# Replacing side chains in a minibinder against a YbjN domain-containing protein

The target is a YbjN domain-containing protein from Caulobacterales.

Target sequence: MPMTDLTPDQEAALLAALTDTCRAAGYVVEAIDRGLEVSGEDQDEGAFYLLPDHGWLQIRCLVLDHDDLDAARDLTALFETMARAQFRLIGCRFAFDPGTGLWLVEDLYPGFDPASVPTIMEQMAFIWSSLEDLFDAALEGTVPGDDAFDAAFDLEAGGAPN

Starting binder sequence: MTRAEELYREFRRENPDLPLDPQEEALAFYRYLKKELGLSFLETAFIRAAAREGLEAGDEEEYLAGVQRAIERIERRRARR

Structure prediction before any mutation:
Amino acid sequence: MPMTDLTPDQEAALLAALTDTCRAAGYVVEAIDRGLEVSGEDQDEGAFYLLPDHGWLQIRCLVLDHDDLDAARDLTALFETMARAQFRLIGCRFAFDPGTGLWLVEDLYPGFDPASVPTIMEQMAFIWSSLEDLFDAALEGTVPGDDAFDAAFDLEAGGAPN
Amino acid sequence: MTRAEELYREFRRENPDLPLDPQEEALAFYRYLKKELGLSFLETAFIRAAAREGLEAGDEEEYLAGVQRAIERIERRRARR
Repeated sequence: MPMTDLTPDQEAALLAALTDTCRAAGYVVEAIDRGLEVSGEDQDEGAFYLLPDHGWLQIRCLVLDHDDLDAARDLTALFETMARAQFRLIGCRFAFDPGTGLWLVEDLYPGFDPASVPTIMEQMAFIWSSLEDLFDAALEGTVPGDDAFDAAFDLEAGGAPN
Repeated sequence: MTRAEELYREFRRENPDLPLDPQEEALAFYRYLKKELGLSFLETAFIRAAAREGLEAGDEEEYLAGVQRAIERIERRRARR
């Protein structure tokens, strides 16, 4: 069920706009088979992936890689933590792929503004930074209590009083 | 003086020919922080998000406060590991 099919010219224009705006924000942008890889300079580990599909844009970043998951004491704590964090999240979601790891994903509806993408990518990094301690505990087999989730999401919101 | 303020002063001293445009200067500062603190890609993106409001407002105090909050979060996490 394609919602919107872009012409080749329209798709090329979208990719060019995404490339221009991410490069203007200081990122390295490389074309890949299904979209764009957005990374830092100096051979950084990590990237955002910008994957257009039928006019949508999917933004992905890997937050726990294969090695992190292999070190996990028990995946049950990890998946419970993921589900409880997901219940509180607005705008993005977790996606688990056993071959690569745990991802944060955001889907932008067709007609999105390409100029907003660098801000959205950075907000996804902010969200993950706010949740890292919860996931560190989960990887060691401990599910945090509700107060820890509430505190993490107060920090992530940034708009809470003080 | 906060850690962010100390790093910013050192950055300015080591880079006397910085761009006049605040956005371009900020990109140079984030590259400096990445090198000095050994930041990962996501950690650098996090600092940029934390500093954005101050930078867009042209408010140096708020900009550096955002950088400081992000640095404190990163260093606190690293101390636990």

All structures and binding outcomes described here come from computation, not from measurement.

## Round 1: Leu42Phe + Arg52Glu + Arg80Tyr

Binder Leu42 and Arg52, in helix 3, rest against target Phe48 and Thr119 respectively, while Arg80 in helix 4 forms a salt bridge with target Asp133. Are these replacements predicted to strengthen or weaken binding?

Prediction: They weaken it greatly.

No reliable bound arrangement emerges. Losing two positive charges may be costly against this acidic target, but no single replacement can be blamed.

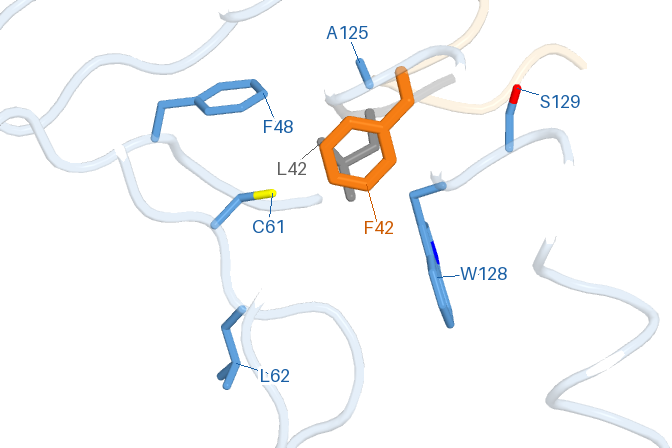
Leu42Phe with target Phe48, Leu62 and Trp128; the old side chain is gray, the new one orange and target residues blue. Here and below, any dashes link polar atoms that lie close in one sampled model; the text goes by what most predictions agree on, which may be fewer bonds.

## Round 2: Phe41Trp

Binder Phe41, in helix 3, nestles among target Tyr27, Ser39, Gly40, Asp44, Gly46, Ala47 and Phe48. Quick check on Phe41Trp: is the expected result a gain, a loss or a wash?

Prediction: A large loss.

The binder can no longer be placed with confidence. Tryptophan's double ring is probably too big for this pocket.

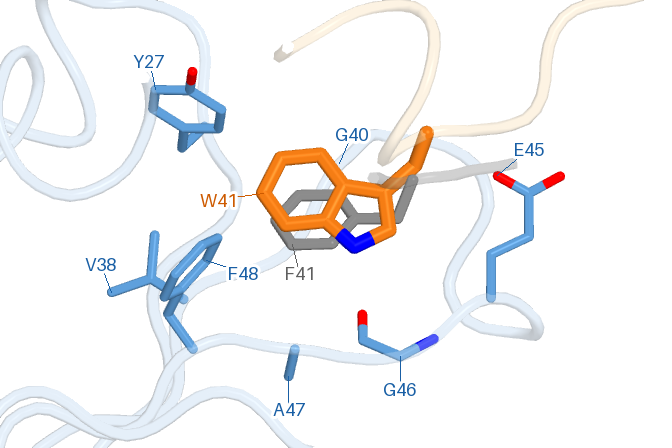
Phe41Trp with target Tyr27, Gly46 and Phe48.

## Round 3: Phe46Met + Arg48Leu + Ala49Tyr + Arg52His

Along binder helix 3, Phe46 touches target Ala125, Phe126 and Ser129; Ala49 touches target Glu122 and Phe126; and Arg52 touches target Thr119. Binder Arg48 hydrogen-bonds to the target's Ala25 backbone, lies against its Tyr27 and pairs with its Glu122. Is predicted binding diminished in this variant?

Prediction: Yes, severely.

The complex is left uncertain. Leucine cannot make Arg48's polar bonds, one plausible cause among several.

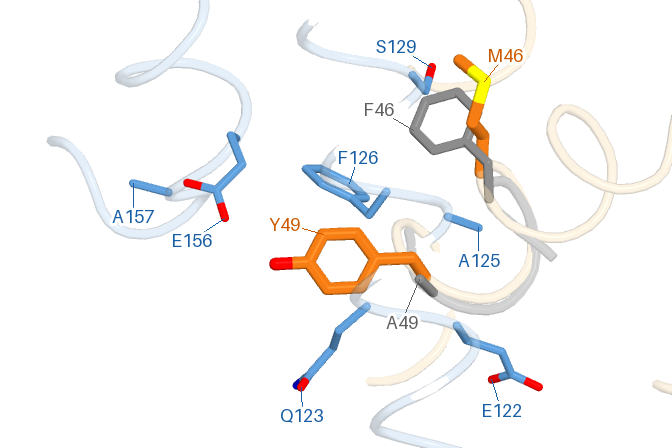
Ala49Tyr + Phe46Met, overlaid on the earlier design's pose, with target Glu122, Phe126 and Ser129.

## Round 4: Leu27Gln + Arg48Ser + Ala50Glu + Arg81Lys

Binder Leu27, in helix 2, covers target Ala25 and Gly26, and Arg48 holds target Ala25, Tyr27 and Glu122. Binder Ala50 meets target Phe126, and the terminal Arg81 pairs with target Asp136. Say we replace all four: gain, loss or no real change in modelled binding?

Prediction: A heavy loss.

No dependable complex appears. Serine is likely too short to stand in for arginine, and glutamate may sit poorly beside an aromatic ring.

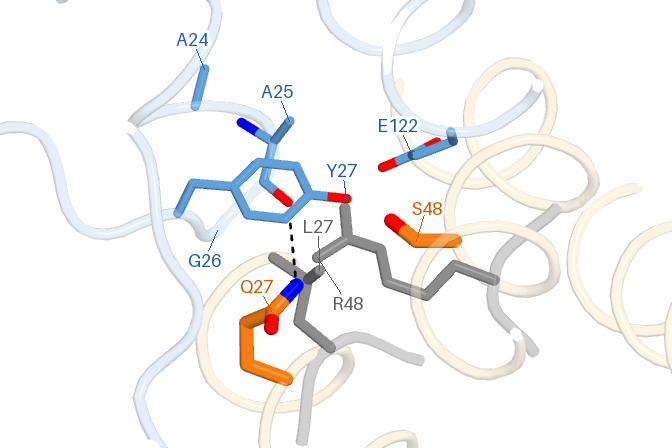
Arg48Ser + Leu27Gln with target Ala25, Tyr27 and Glu122.

## Round 5: Leu27Ile + Leu42Ile + Arg52Thr

Binder Leu27 contacts target Ala25 and Gly26, while binder Leu42 and Arg52 contact target Phe48 and Thr119 respectively. Is this variant expected to bind more strongly or more weakly?

Prediction: Far more weakly.

Its position on the target is unresolved. All three new side chains branch next to the backbone, which may disturb packing and suit helices less well.

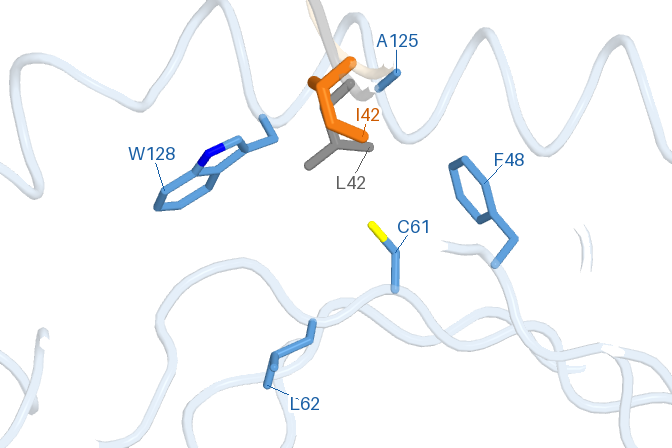
Leu42Ile with target Phe48, Leu62 and Ala125.

## Round 6: Ala45Phe

Binder Ala45, in helix 3, sits against target Glu122. Does Ala45Phe compute as a gain, a loss or a wash?

Prediction: A large loss.

No convincing fit is found. A methyl group probably lets the helix approach closely, where a phenyl ring would crowd the target.

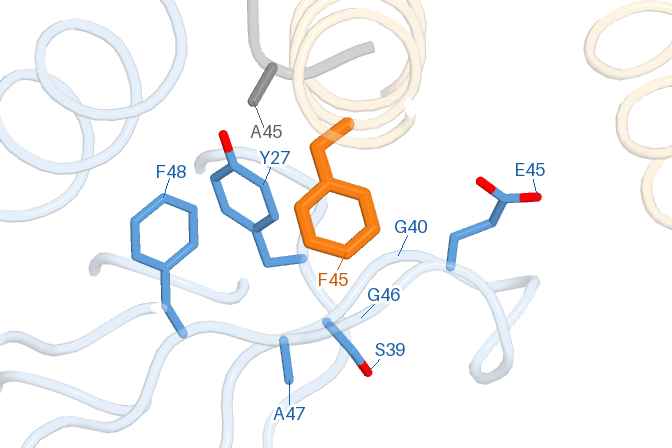
Ala45Phe with target Tyr27, Ala47 and Phe48.

## Round 7: Leu27Ala + Phe41Tyr + Ala50Gly + Arg77Leu

Binder Leu27 touches target Ala25 and Gly26, Phe41 fills the pocket by target Phe48, and Ala50 meets target Phe126. Arg77, in binder helix 4, forms salt bridges with target Glu132 and Asp136. Do these replacements diminish predicted binding?

Prediction: Yes, sharply.

The new contacts cannot be assigned. Trimming Leu27, putting flexible glycine in a helix and removing salt bridges could each contribute.

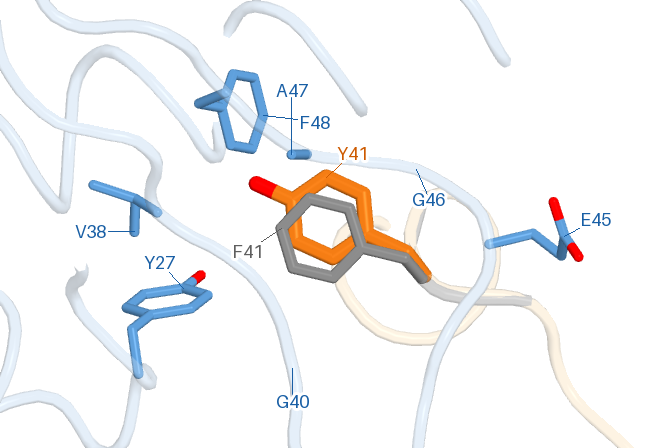
Phe41Tyr, overlaid on the earlier design's pose, with target Tyr27, Glu45 and Phe48.

## Round 8: Lys34Met + Phe41Tyr + Arg73His

Binder Lys34, in helix 2, pairs with target Asp44, and Phe41 occupies its pocket. Arg73, in binder helix 4, only grazes target Ser129, Ser130 and Leu155. Suppose we make these replacements: gain, loss or no real change in expected binding?

Prediction: A steep loss.

The variant has no clear docking position. Losing Lys34's charge beside an acidic loop may matter, though that change is not isolated.

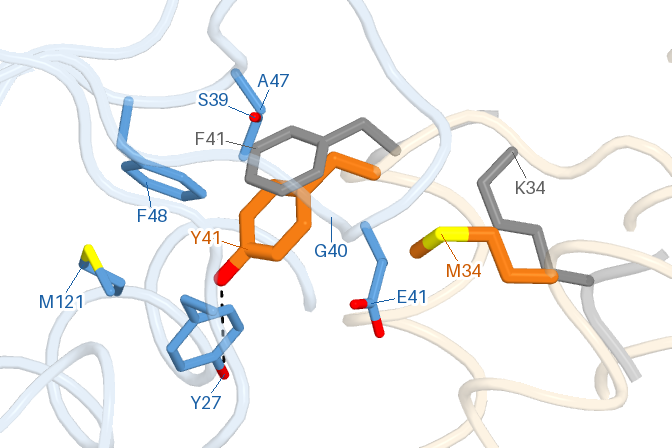
Phe41Tyr + Lys34Met with target Tyr27, Glu41 and Phe48.

## Round 9: Leu27Glu

Binder Leu27 lies over target Ala25 and Gly26. Is Leu27Glu predicted to strengthen or weaken binding?

Prediction: It weakens it greatly.

No trustworthy complex results. This small patch offers no charge to balance a carboxylate, so it probably prefers leucine's nonpolar surface.

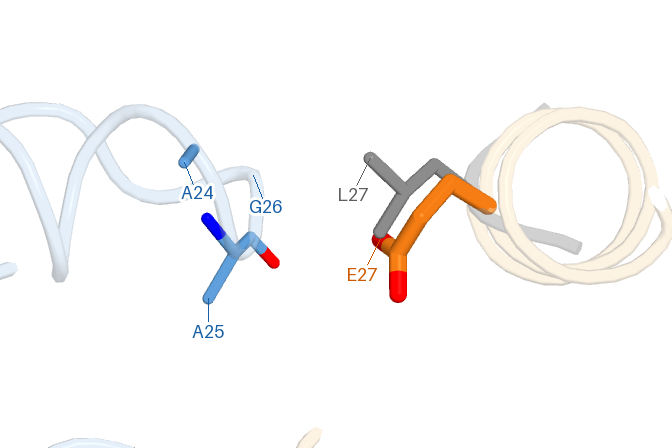
Leu27Glu with target Ala24, Ala25 and Gly26.

## Round 10: Arg48Gln + Ala49Phe + Arg73Lys

Binder Arg48 engages target Ala25, Tyr27 and Glu122; Ala49 touches target Glu122 and Phe126; and Arg73 brushes target Ser129, Ser130 and Leu155. Quick check on this combination: predicted gain, loss or wash?

Prediction: A large loss.

The bound geometry is uncertain. Neutral glutamine cannot keep the salt bridge to target Glu122, which may be the main cost.

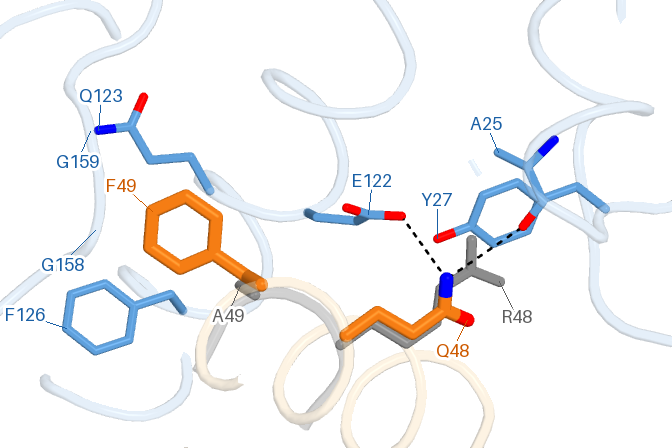
Ala49Phe + Arg48Gln with target Tyr27, Glu122 and Phe126.

## Round 11: Arg73Lys

Binder Arg73 makes only glancing contact with target Ser129, Ser130 and Leu155. Is computed binding diminished by Arg73Lys alone?

Prediction: No, it is enhanced. This becomes the best design so far.

Lys73 still skims the two serines but not Leu155, and binder Phe41 loses contact with target Asp44. These contacts do not explain the gain. The result does point to the other replacements as the trouble in round 10.

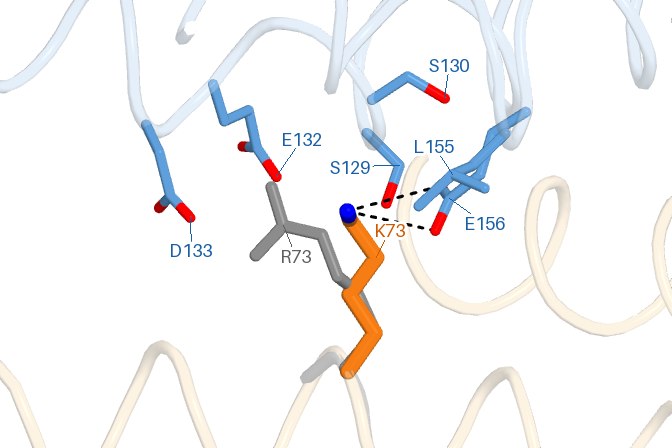
Arg73Lys with target Ser129, Ser130 and Asp133.

## Round 12: Ala49Phe + Ala50Leu + Ile71Val + Arg80Lys

In the Lys73 design, binder Ala49 touches target Glu122 and Phe126, while Ala50 hardly reaches that ring. In binder helix 4, Ile71 has no lasting target contact and Arg80 pairs with target Asp133. Say we add these replacements: gain, loss or no real change in predicted binding?

Prediction: A gain. All four are carried forward.

Phe49 spreads across target Glu122, Gln123 and Phe126, and Leu50 presses against Phe126. Lys80 keeps the Asp133 bridge, binder Arg81 regains its bridge to target Asp136, and Val71 stays off the interface. Fuller nonpolar coverage of Phe126 is a likely reason, although no replacement is tested alone. Phe49's presence here also casts suspicion on Arg48Gln in round 10.

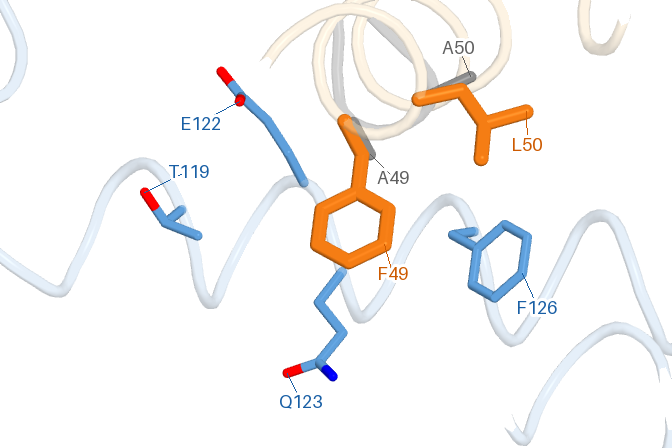
Ala49Phe + Ala50Leu with target Glu122, Gln123 and Phe126.

## Round 13: Phe41Tyr + Phe49Tyr + Glu62Asp + Arg69Val

Binder Phe41 now touches target Tyr27, Ser39, Gly40 and Glu45 through Phe48, while Phe49 covers target Glu122, Gln123 and Phe126. Glu62 and Arg69, in binder helix 4, lack persistent target contacts. Is this variant predicted to strengthen or weaken binding?

Prediction: Neither; it stays about the same, and the replacements are not kept.

Tyr41 hydrogen-bonds with target Glu45 and the Ala47 backbone but leaves Tyr27, Ser39 and Gly40. Tyr49 keeps the same partners. Binder Leu42 adds target Cys61 and Ala125, Ala45 adds target Phe48, and Arg81 loses its bridge to target Asp136. Gains and losses may cancel. Tyrosine appears tolerable at both positions, at least in this setting.

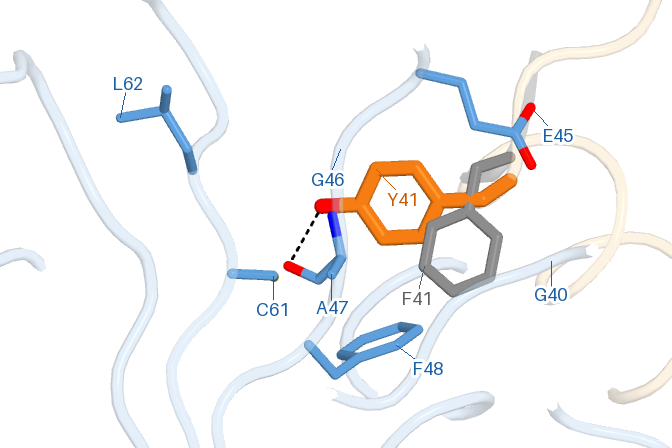
Phe41Tyr with target Glu45, Ala47 and Phe48.

## Round 14: Arg31Asn + Arg48Tyr + Leu50Val + Arg52Leu

Binder Arg31, in helix 2, forms a salt bridge with target Glu41, as Arg48 does with target Glu122. Binder Leu50 and Arg52 lean on target Phe126 and Thr119 respectively. Should we expect a gain, a loss or a wash?

Prediction: A large loss.

The binder finds no well-defined seat. Removing three arginines, two of them paired with glutamates, probably spoils the charge match.

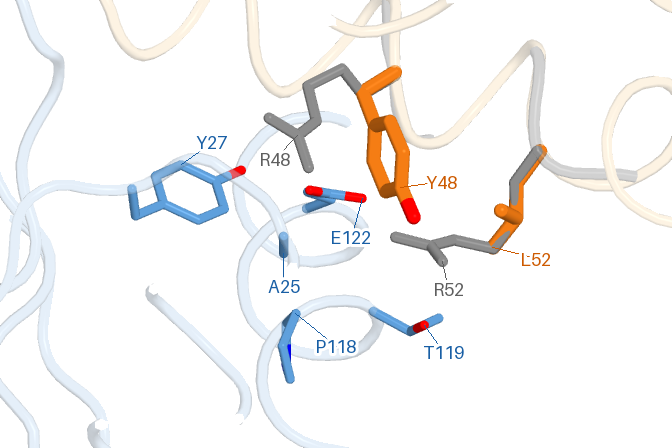
Arg48Tyr + Arg52Leu, overlaid on the earlier design's pose, with target Tyr27, Thr119 and Glu122.

## Round 15: Pro22Ile + Thr44Val + Arg77Thr

Binder Pro22 in helix 2 and Thr44 in helix 3 make no consistent target contact. Binder Arg77 now bridges to target Glu132, Asp133 and Asp136. Is modelled binding diminished in this variant?

Prediction: No, it is enhanced. All three replacements join the best design so far.

Thr77 hydrogen-bonds to target Asp133. Binder Lys73 gains a hydrogen bond to the target's Ser129 backbone, and Arg81 gains a bridge to target Glu132. The shorter threonine may give these neighbors room. Ile22 and Val44 remain off the interface but could help by altering the binder's fold, so the credit cannot be divided.

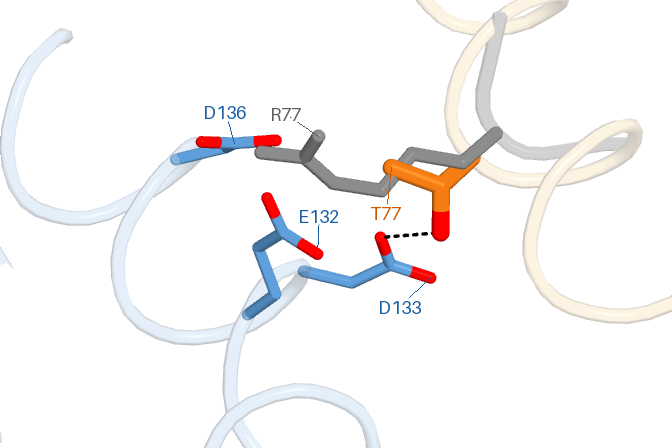
Arg77Thr with target Glu132, Asp133 and Asp136.

## Round 16: Phe46Trp + Lys80Asn + Arg81Asn

Binder Phe46 lies against target Ala125, Phe126 and Ser129. Binder Lys80 pairs with target Asp133, and Arg81 with target Glu132 and Asp136. Suppose we build in these replacements: gain, loss or no real change in computed binding?

Prediction: A large loss, so none is kept.

Trp46 keeps the same partners and binder Leu42 adds target Ala125, but neither asparagine holds the target. Binder Lys73 and Thr77 also lose their bonds to target Asp133. The collapse of this polar network is the likeliest cause, though tryptophan may contribute.

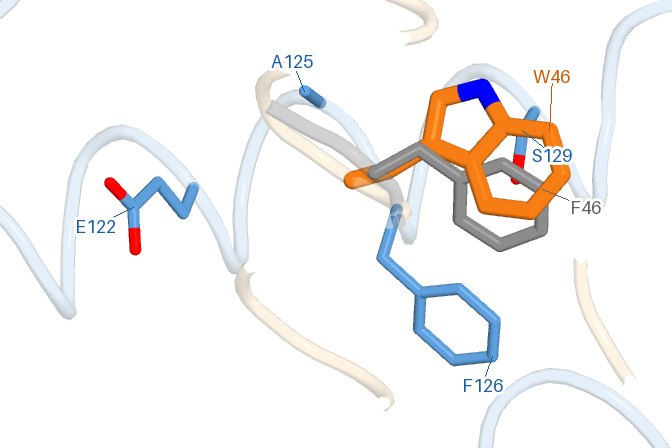
Phe46Trp with target Ala125, Phe126 and Ser129.

## The final design

The best design overall comes from round 15. It carries Pro22Ile + Thr44Val + Ala49Phe + Ala50Leu + Ile71Val + Arg73Lys + Arg77Thr + Arg80Lys, is predicted to be far better than the start, and has a confidently modelled interface.

Final binder sequence: MTRAEELYREFRRENPDLPLDIQEEALAFYRYLKKELGLSFLEVAFIRFLAREGLEAGDEEEYLAGVQRAVEKIERTRAKR

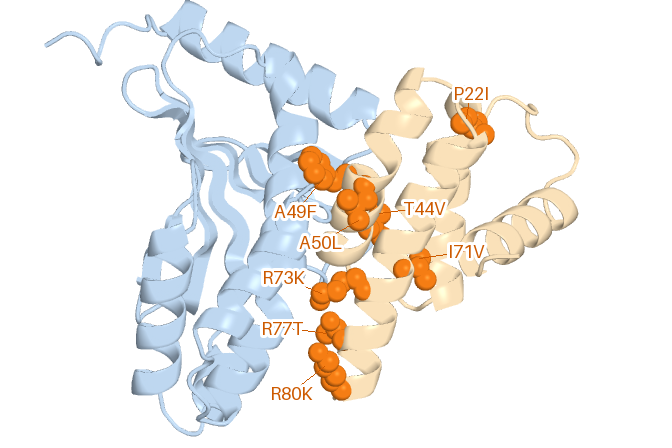
The final complex, with the target pale blue, the binder pale orange and side chains that differ from the start as orange spheres.

## What this target wants from a binder

The predictions favor a closely fitted nonpolar face on binder helix 3. It has a single aromatic ring at position 41, Leu42 against target Phe48, a small Ala45, and Phe46, Phe49 and Leu50 around target Phe126. From helix 2, Leu27 covers target Ala25 and Gly26.

Around this core, they favor positive side chains facing acidic ones. Binder Arg48 pairs with target Glu122, Arg31 with target Glu41, and Lys34 with target Asp42 and Glu45. Binder Lys73 and Lys80, joined by the small polar Thr77, hold target Asp133, while Arg81 reaches target Glu132 and Asp136.

The clearest things to avoid, each tested alone, are tryptophan at binder position 41, phenylalanine at 45 and glutamate at 27. The predictions also discourage replacing Leu42, Arg48 or Arg52, or neutralizing positions 80 and 81 together, though that evidence comes only from combined replacements.